User: A tryptophan sits in a loop of my target, a redoxin domain-containing protein from Bacteroidaceae. What does the surface around it want from a nanobody?

Target sequence: MKKYLCLMTFACLFSLIASGQEVIKMDRAMFLDKVFDYTQSQTWKYKGELPAIIDLYADWCGPCRRMAPVMQELAKEYAGKIVIYKINVDKEQELAALFGATSIPLFVLIPKEGEPQLIKGAADKALYVKAIEDFLLK

Starting nanobody: QVQLVESGGGLVQPGGSLRLSCAASGFTVFFNPMTWVRQAPGKGPEWIAVIYMFSSIPRTDSTKGRFTISRDNAKNTLYLQMTSLKPEDTALYYCAKLSLWNNEIEYRGPGTQVTVSS

This is the structural model for those sequences.
């Protein structure tokens, strides 16, 4: 009986990990809850358990649309190691202004510890893989 | 109540350096976009650079590479480091808080005078 209980608990934990394979839509409330509550802190401290990428985009942005499948591939390939969010700058103007998203796409790379770094504009998948391996997962 | 108070201006010779300070109260400089603007007599306002939470963007080509915007979050203070100063840099310099909603100046300080002359 005790052995079966341990196995069932372990299987449930694996199921929860697998649910993080997609790029997640993020609004202001989710940002405050999962990334950083700038309404309650004056010092950057990332709240998440895994490093993250935030893709700041708009629906009218051609390069953003081309990068969307690349980000989905990365979210799947790095499942359990990083989390990838996307923020629509037309719907989340406050978040866009906080990051200075005057040109899109803008990618915010959030390490588990330390300050984020930004990648401006669309690029080859290989650039983002290198940034994940060398900065987020180092 | 929002207040912005600039300091650090004065008379300096060409080629010299100055650091301007902008002490802010009533809001937090870290996550509000801030700018330095200069205005010389008879000229329009000129935005030097904008600082955001994790980045900054130069706005005036003639000061790019010579002027650096920065902040100290613990002191709630914005800075403008100026180097290689020229007589053309003579102006009233003021800091400003931008609106998150339209990126226009919401509050500004009275400014500090910078005069570059022999």
């Amino acid at each position: 009986m005790k052995k079966y209980l341990c196995l069932m608990t372990f299987a449930c934990l694996f199921s929860l990990i697998a649910s993080g394979q997609e790029v997640i839509k993020m609004d202001r409330a989710m940002f405050l809850d999962k990334v950083f509550d700038y309404t309650q802190s004056q010092t950057w401290k990332y709240k998440g358990e895994l490093p993250a990428i935030i893709d700041l985009y708009a629906d009218w942005c051609g390069p953003c649309r081309r990068m969307a499948p690349v980000m989905q591939e990365l979210a799947k390939e790095y499942a359990g190691k990083i989390v990838i969010y996307k923020i629509n700058v037309d719907k989340e103007q406050e978040l866009a202004a906080l990051f200075g998203a005057t040109s899109i796409p803008l990618f915010v790379l959030i390490p588990k510890e330390g300050e984020p770094q930004l990648i401006k504009g669309a690029a080859d998948k290989a650039l983002y893989v290198k940034a994940i391996e060398d900065f987020l997962l180092k | 109540q929002v207040q912005l108070v600039e300091s650090g201006g004065g008379l300096v010779q060409p080629g010299g350096s100055l650091r301007l300070s902008c002490a802010a109260s009533g809001f937090t400089v870290f996550f509000n976009p801030m700018t330095w603007v200069r205005q010389a007599p008879g000229k329009g306002p000129e935005w030097i650079a904008v600082i955001y939470m994790f980045s900054s963007i130069p706005r005036t080509d003639s000061t790019k590479g010579r002027f650096t915007i920065s902040r100290d979050n613990a002191k709630n203070t914005l800075y403008l480091q100026m180097t290689s100063l020229k007589p053309e840099d003579t102006a009233l310099y003021y800091c400003a808080k931008l609106s998150l909603w339209n990126n226009e100046i919401e509050y500004r300080g009275p400014g500090t005078q910078v005069t570059v002359s022999s």

Reply: That tryptophan is W44, numbering each chain sequentially rather than by an antibody scheme. All structures and binding effects here are computed predictions, with nothing measured.

In the starting model, the nanobody's CDR1 loop meets target F36, Y38 and Q42. CDR2 lies against W44, L98, F99, G100 and P116, while CDR3 reaches the helical residues E94 and A97. Each trial changes the current lead, initially this nanobody, and is compared with it.

User: Characterise the binding outcome of I to E at position 57.

Reply: Essentially unchanged binding is predicted. In CDR2, I57 only grazes target G100 and T102. Glutamate forms a hydrogen bond to T102, and binder F31 gains contact with target Q42. The cost of taking water away from a charged group may offset these gains. The current lead stays.

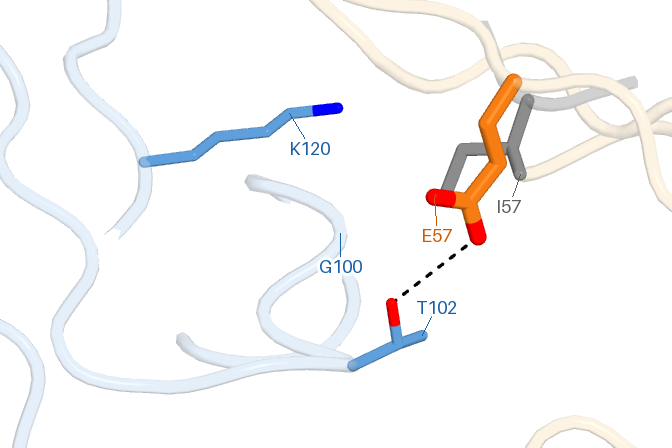
I to E at position 57, with the old side chain gray, the new one orange, and target G100, T102 and K120 blue. Each close-up shows one of several predicted models, with close polar atoms joined by dashes; the description keeps to bonds found in a majority of the models.

User: Verdict on F to V at position 54?

Reply: Detrimental, by prediction. The F54 ring in CDR2 rests against target W44, F99 and P116, whereas the valine variant has no reliable modelled placement. Valine is probably too small to span that hydrophobic patch, and F54 stays.

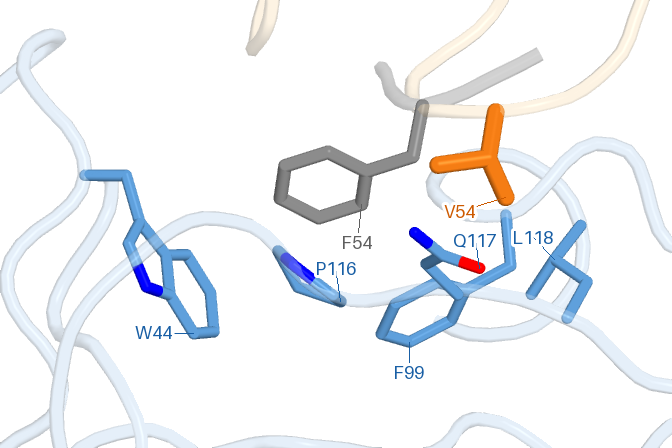
F to V at position 54, beside target W44, F99 and P116.

User: Should I to M at position 57 go into the affinity-maturation round?

Reply: Optional; predicted binding seems unaffected. Like isoleucine, methionine just brushes target G100 and T102. Binder F31 gains contact with target F36 and Q42, while binder M53 loses its backbone hydrogen bond to target L98, perhaps an even trade. The change is not carried forward.

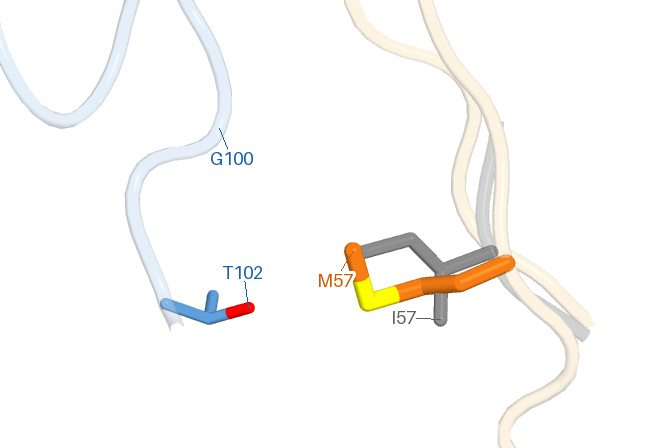
I to M at position 57, near target G100 and T102.

User: Judge L to V at position 100: does binding to the target drop?

Reply: Yes, it is predicted to drop. L100 in CDR3 leans on target E94 and A97, and with valine the binding arrangement becomes uncertain. The shorter side chain may not reach the helix, and leucine is kept.

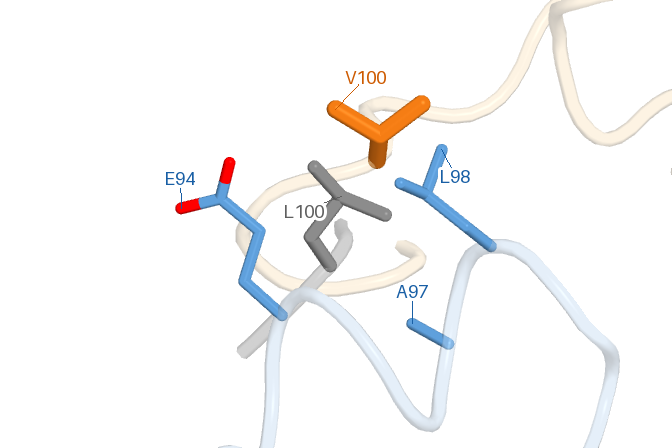
L to V at position 100, with target E94, A97 and L98.

User: Characterise the outcome of T to Y at position 28.

Reply: Impaired binding is predicted. T28 in CDR1 sits against target Q42, but the tyrosine variant gives no trustworthy complex. A large ring may be hard to accommodate there, and the change is set aside.

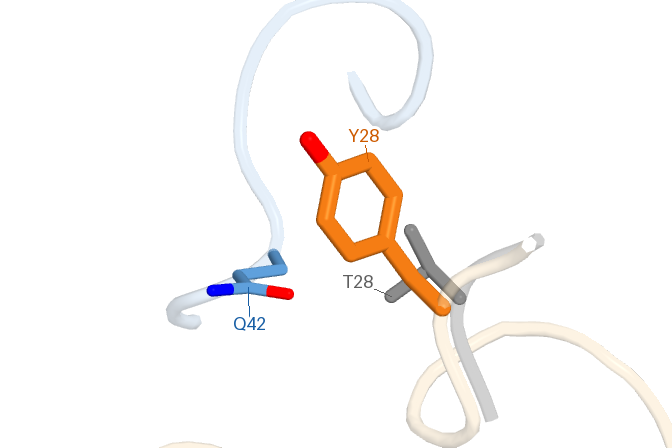
T to Y at position 28, beside target Q42.

User: Verdict on M to G at position 53?

Reply: Detrimental in the model. M53 in CDR2 nestles against target L98 and F99, and its backbone forms a hydrogen bond with that of L98. Glycine removes the side chain and loosens the backbone, either of which could explain why this variant cannot be placed reliably. Methionine stays.

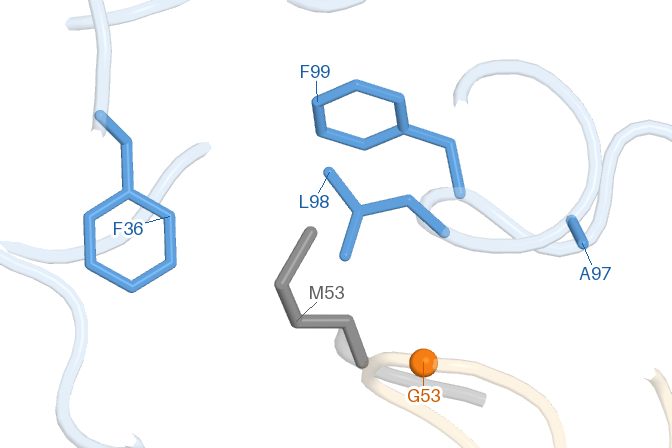
M to G at position 53, among target F36, L98 and F99.

User: Should I to N at position 57 go into the maturation round?

Reply: No; it seems to undermine predicted binding. Isoleucine's light touch on target G100 and T102 gives way to a complex too uncertain to read. The contacts do not explain why asparagine fares worse than glutamate or methionine. I57 remains.

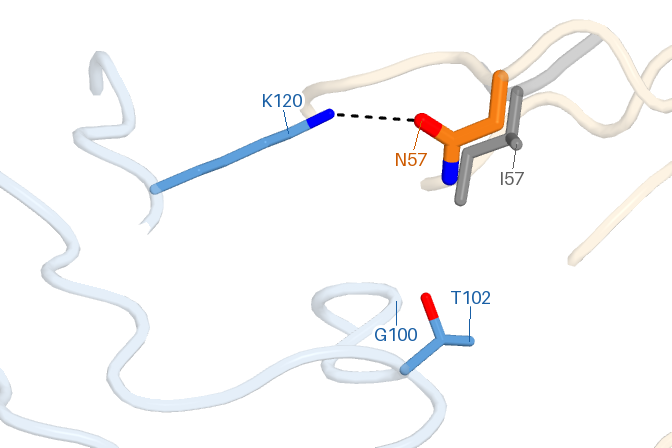
I to N at position 57, near target G100, T102 and K120.

User: Judge F to W at position 54: does binding drop?

Reply: Yes, computed binding drops. Phenylalanine fits against target W44, F99 and P116, while tryptophan leaves the nanobody's placement in doubt. Being aromatic is apparently not enough, and the double ring may be too bulky. The current lead stands.

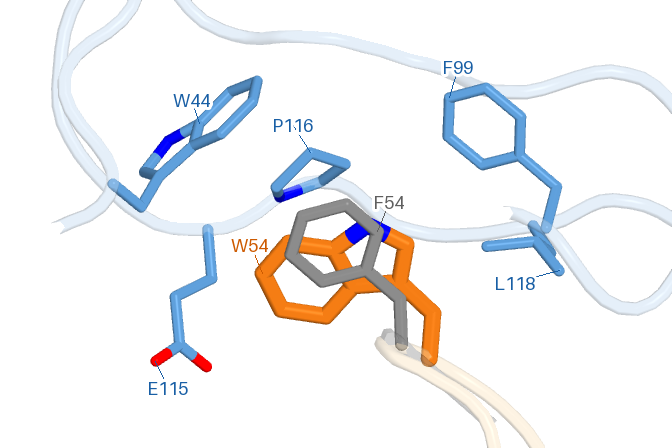
F to W at position 54, with target W44, F99 and P116.

User: Characterise the outcome of N to L at position 103.

Reply: Improved binding is predicted. N103 in CDR3 has no consistent partner on the target, whereas leucine settles against target A97. Covering that alanine's methyl group plausibly extends the hydrophobic contact on the helix. This variant becomes the current lead.

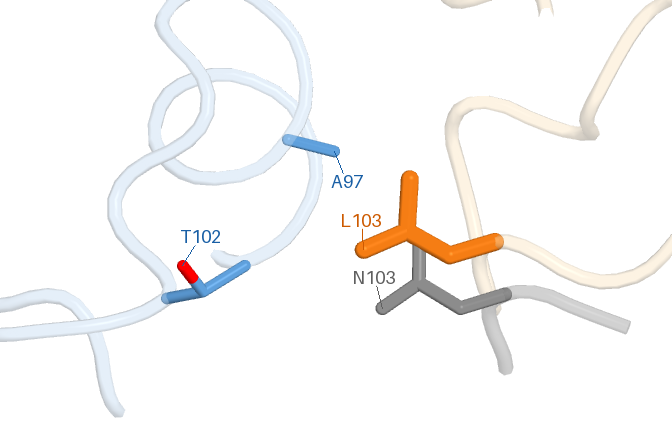
N to L at position 103, near target A97 and T102.

User: Verdict on F to V at position 31?

Reply: Beneficial, with a large predicted gain. In the current lead, F31 of CDR1 contacts target Y38 and Q42. Valine keeps Y38 and meets F36 in place of Q42. A compact hydrophobic group may sit more comfortably against these aromatic residues than another ring does. V31 is carried forward with L103.

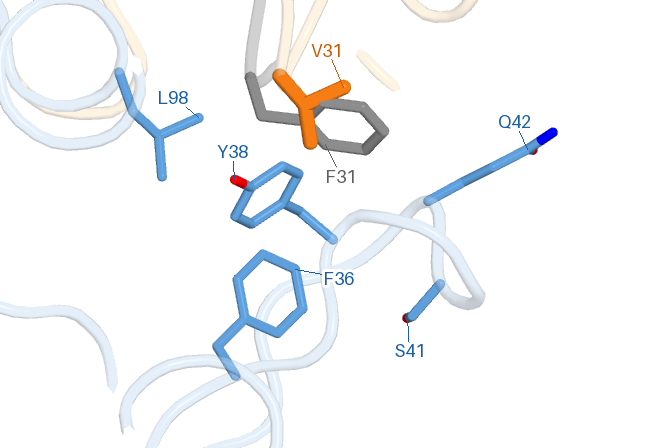
F to V at position 31, among target F36, Y38 and Q42.

User: Should M to F at position 53 go into the maturation round?

Reply: No; it seems to undermine predicted binding severely. Methionine now touches target L98 and F99 without the backbone hydrogen bond. Phenylalanine keeps both, restores the bond to L98 and adds F36 and Y38, but binder F30 exchanges target W44 for Q42. The rigid ring may push CDR1 out of position, so added contacts need not mean a better fit. M53 stays.

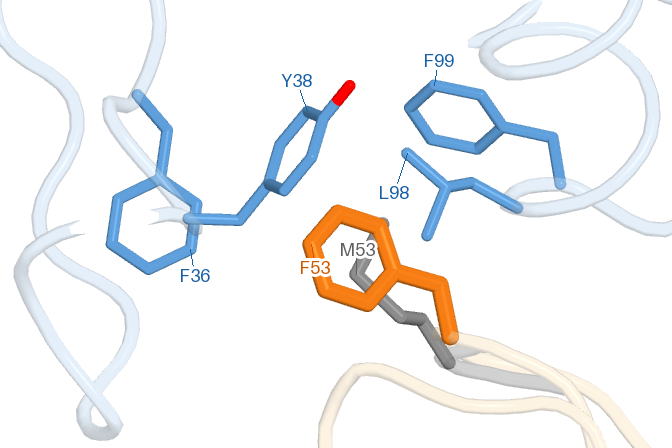
M to F at position 53, with target F36, Y38, L98 and F99.

User: Judge F to Y at position 54: does binding drop?

Reply: Yes, it drops in the prediction. F54 now lies against target W44, F99, E115 and P116. Tyrosine adds a hydrogen bond to E115 but loses F99, suggesting that the polar link does not repay the lost aromatic packing. The change is left out.

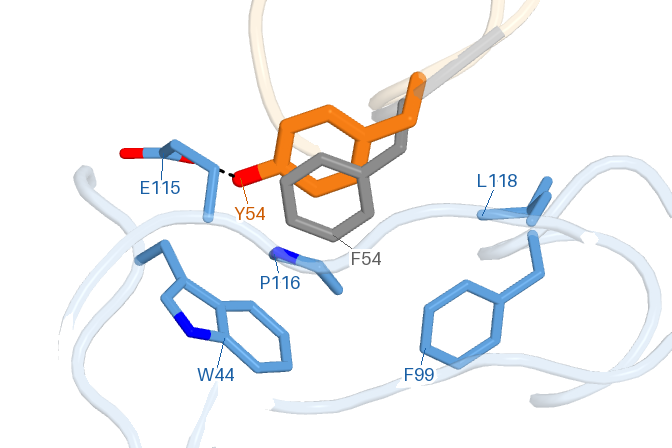
F to Y at position 54, beside target W44, F99, E115 and P116.

User: Characterise F to V at position 54, now with V31 and L103 present.

Reply: Greatly impaired binding is predicted. The ring's contacts with target W44, F99, E115 and P116 give way to no dependable arrangement. The gains elsewhere apparently cannot substitute for this phenylalanine, which is retained.

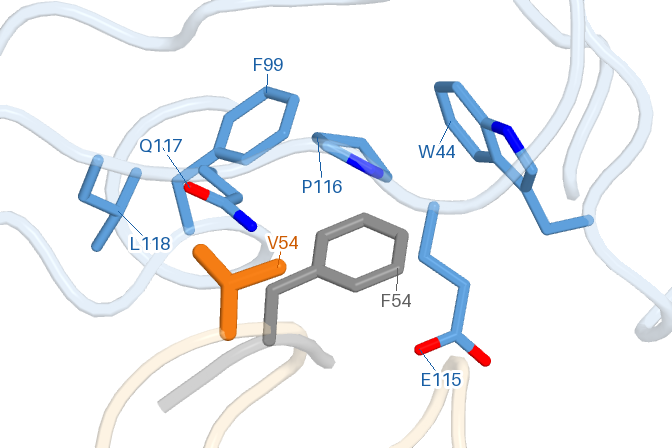
F to V at position 54, among target W44, F99, E115 and P116.

User: Verdict on F to I at position 54?

Reply: Strongly detrimental, as modelled. Isoleucine keeps target F99 and P116 and reaches L118, but gives up W44 and E115. Binder M53 picks up W44, seemingly without compensating. The patch appears to favor a flat ring over a branched hydrophobic chain, and F54 stays.

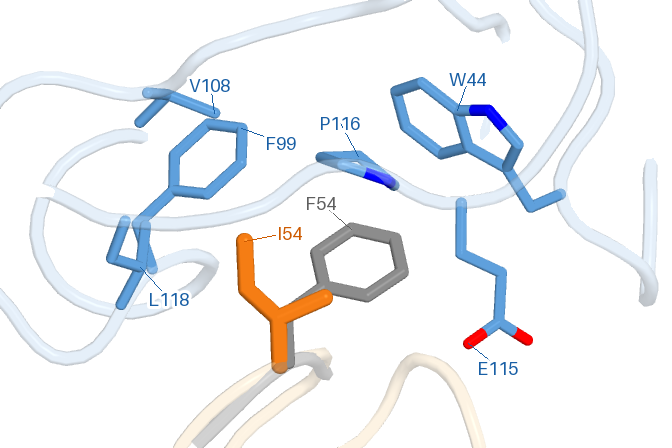
F to I at position 54, with target W44, F99, P116 and L118.

User: Should L to F at position 103 go into the maturation round?

Reply: No; it is expected to weaken binding. Leucine rests on target A97, while phenylalanine finds no lasting contact. Shape probably matters here as well as hydrophobicity, and the current lead keeps leucine.

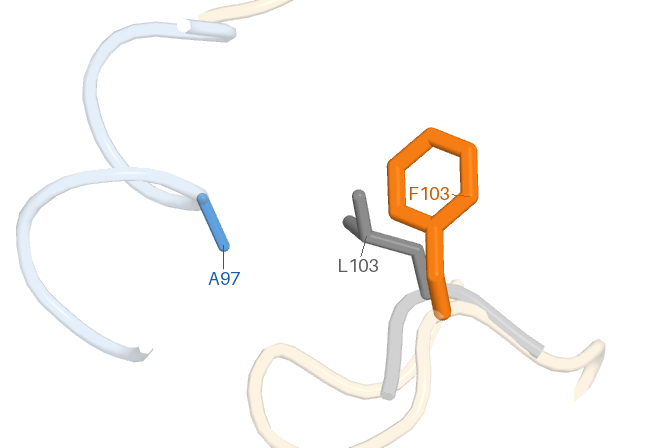
L to F at position 103, near target A97.

User: Judge T to S at position 28: does binding drop?

Reply: No, predicted binding climbs. Both residues sit against target Q42, so the contacts alone do not explain the gain. Serine keeps the hydroxyl and sheds a methyl group, and a preference for less bulk would also fit the tyrosine result. S28 joins the current lead.

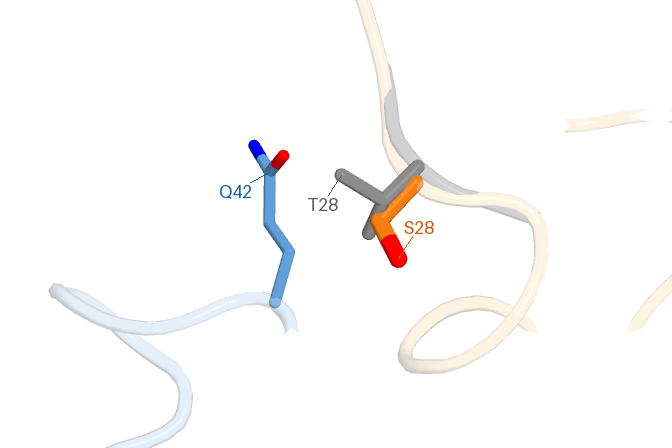
T to S at position 28, beside target Q42.

User: Characterise the outcome of W to S at position 101.

Reply: Improved binding is predicted. W101 in CDR3 has no stable hold on the target, and serine only skims target Q93. So faint a contact hardly explains the result, though removing an unengaged bulky ring may help the loop settle. S101 is carried forward.

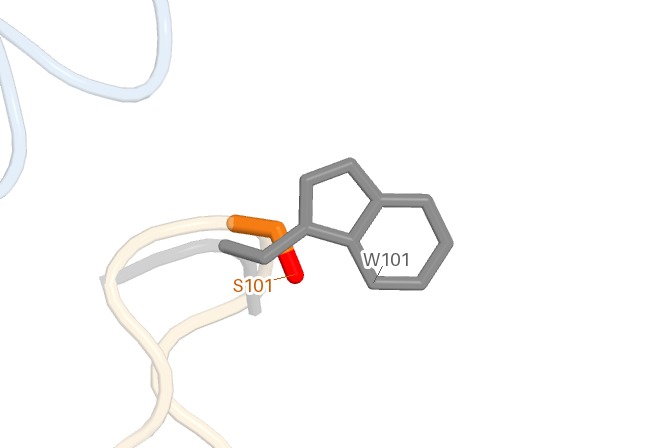
W to S at position 101, with no target residue close enough to be drawn.

User: Which design comes out best overall?

Reply: The best combines T to S at position 28, F to V at position 31, W to S at position 101 and N to L at position 103. Its predicted binding is far better than that of the starting nanobody, and its interface is modelled with confidence.

Final sequence: QVQLVESGGGLVQPGGSLRLSCAASGFSVFVNPMTWVRQAPGKGPEWIAVIYMFSSIPRTDSTKGRFTISRDNAKNTLYLQMTSLKPEDTALYYCAKLSLSNLEIEYRGPGTQVTVSS

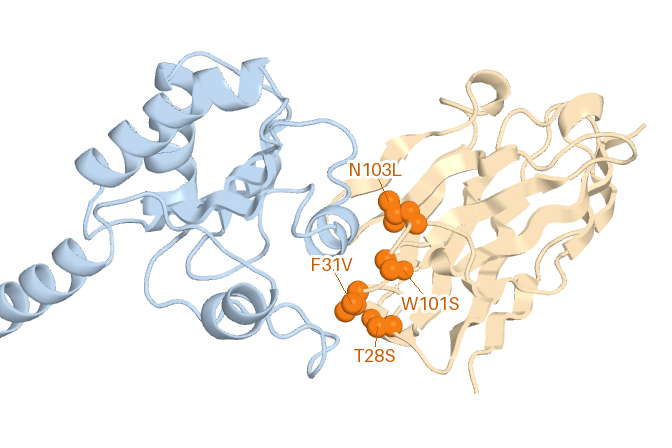
The whole final complex, with the target pale blue, the binder pale orange and the side chains that differ from the start as orange spheres.

User: So what does this target want from a binder?

Reply: The predictions favor a largely hydrophobic interface with closely matched side chain sizes. In CDR2, they favor phenylalanine at position 54 against target W44, F99, E115 and P116, and flexible methionine at 53 against target F36, L98 and F99. Alongside them, binder Y52 covers target F99 and G100, and F30 in CDR1 meets target F36 and W44, though neither is varied in these trials.

In CDR3, leucine is favored at both 100 and 103, the former against target E94, A97 and L98 and the latter against A97. Smaller residues do better elsewhere: valine at 31 by target Y38, serine at 28 by target Q42, and serine at 101. Position 57, beside target T102, accepts isoleucine, methionine or glutamate about equally.

The predictions argue against valine, isoleucine, tyrosine or tryptophan at 54, glycine or phenylalanine at 53, valine at 100 and asparagine at 57. Although the target site is rich in aromatic residues, they also disfavor the bulky rings compared at binder positions 28, 31, 101 and 103.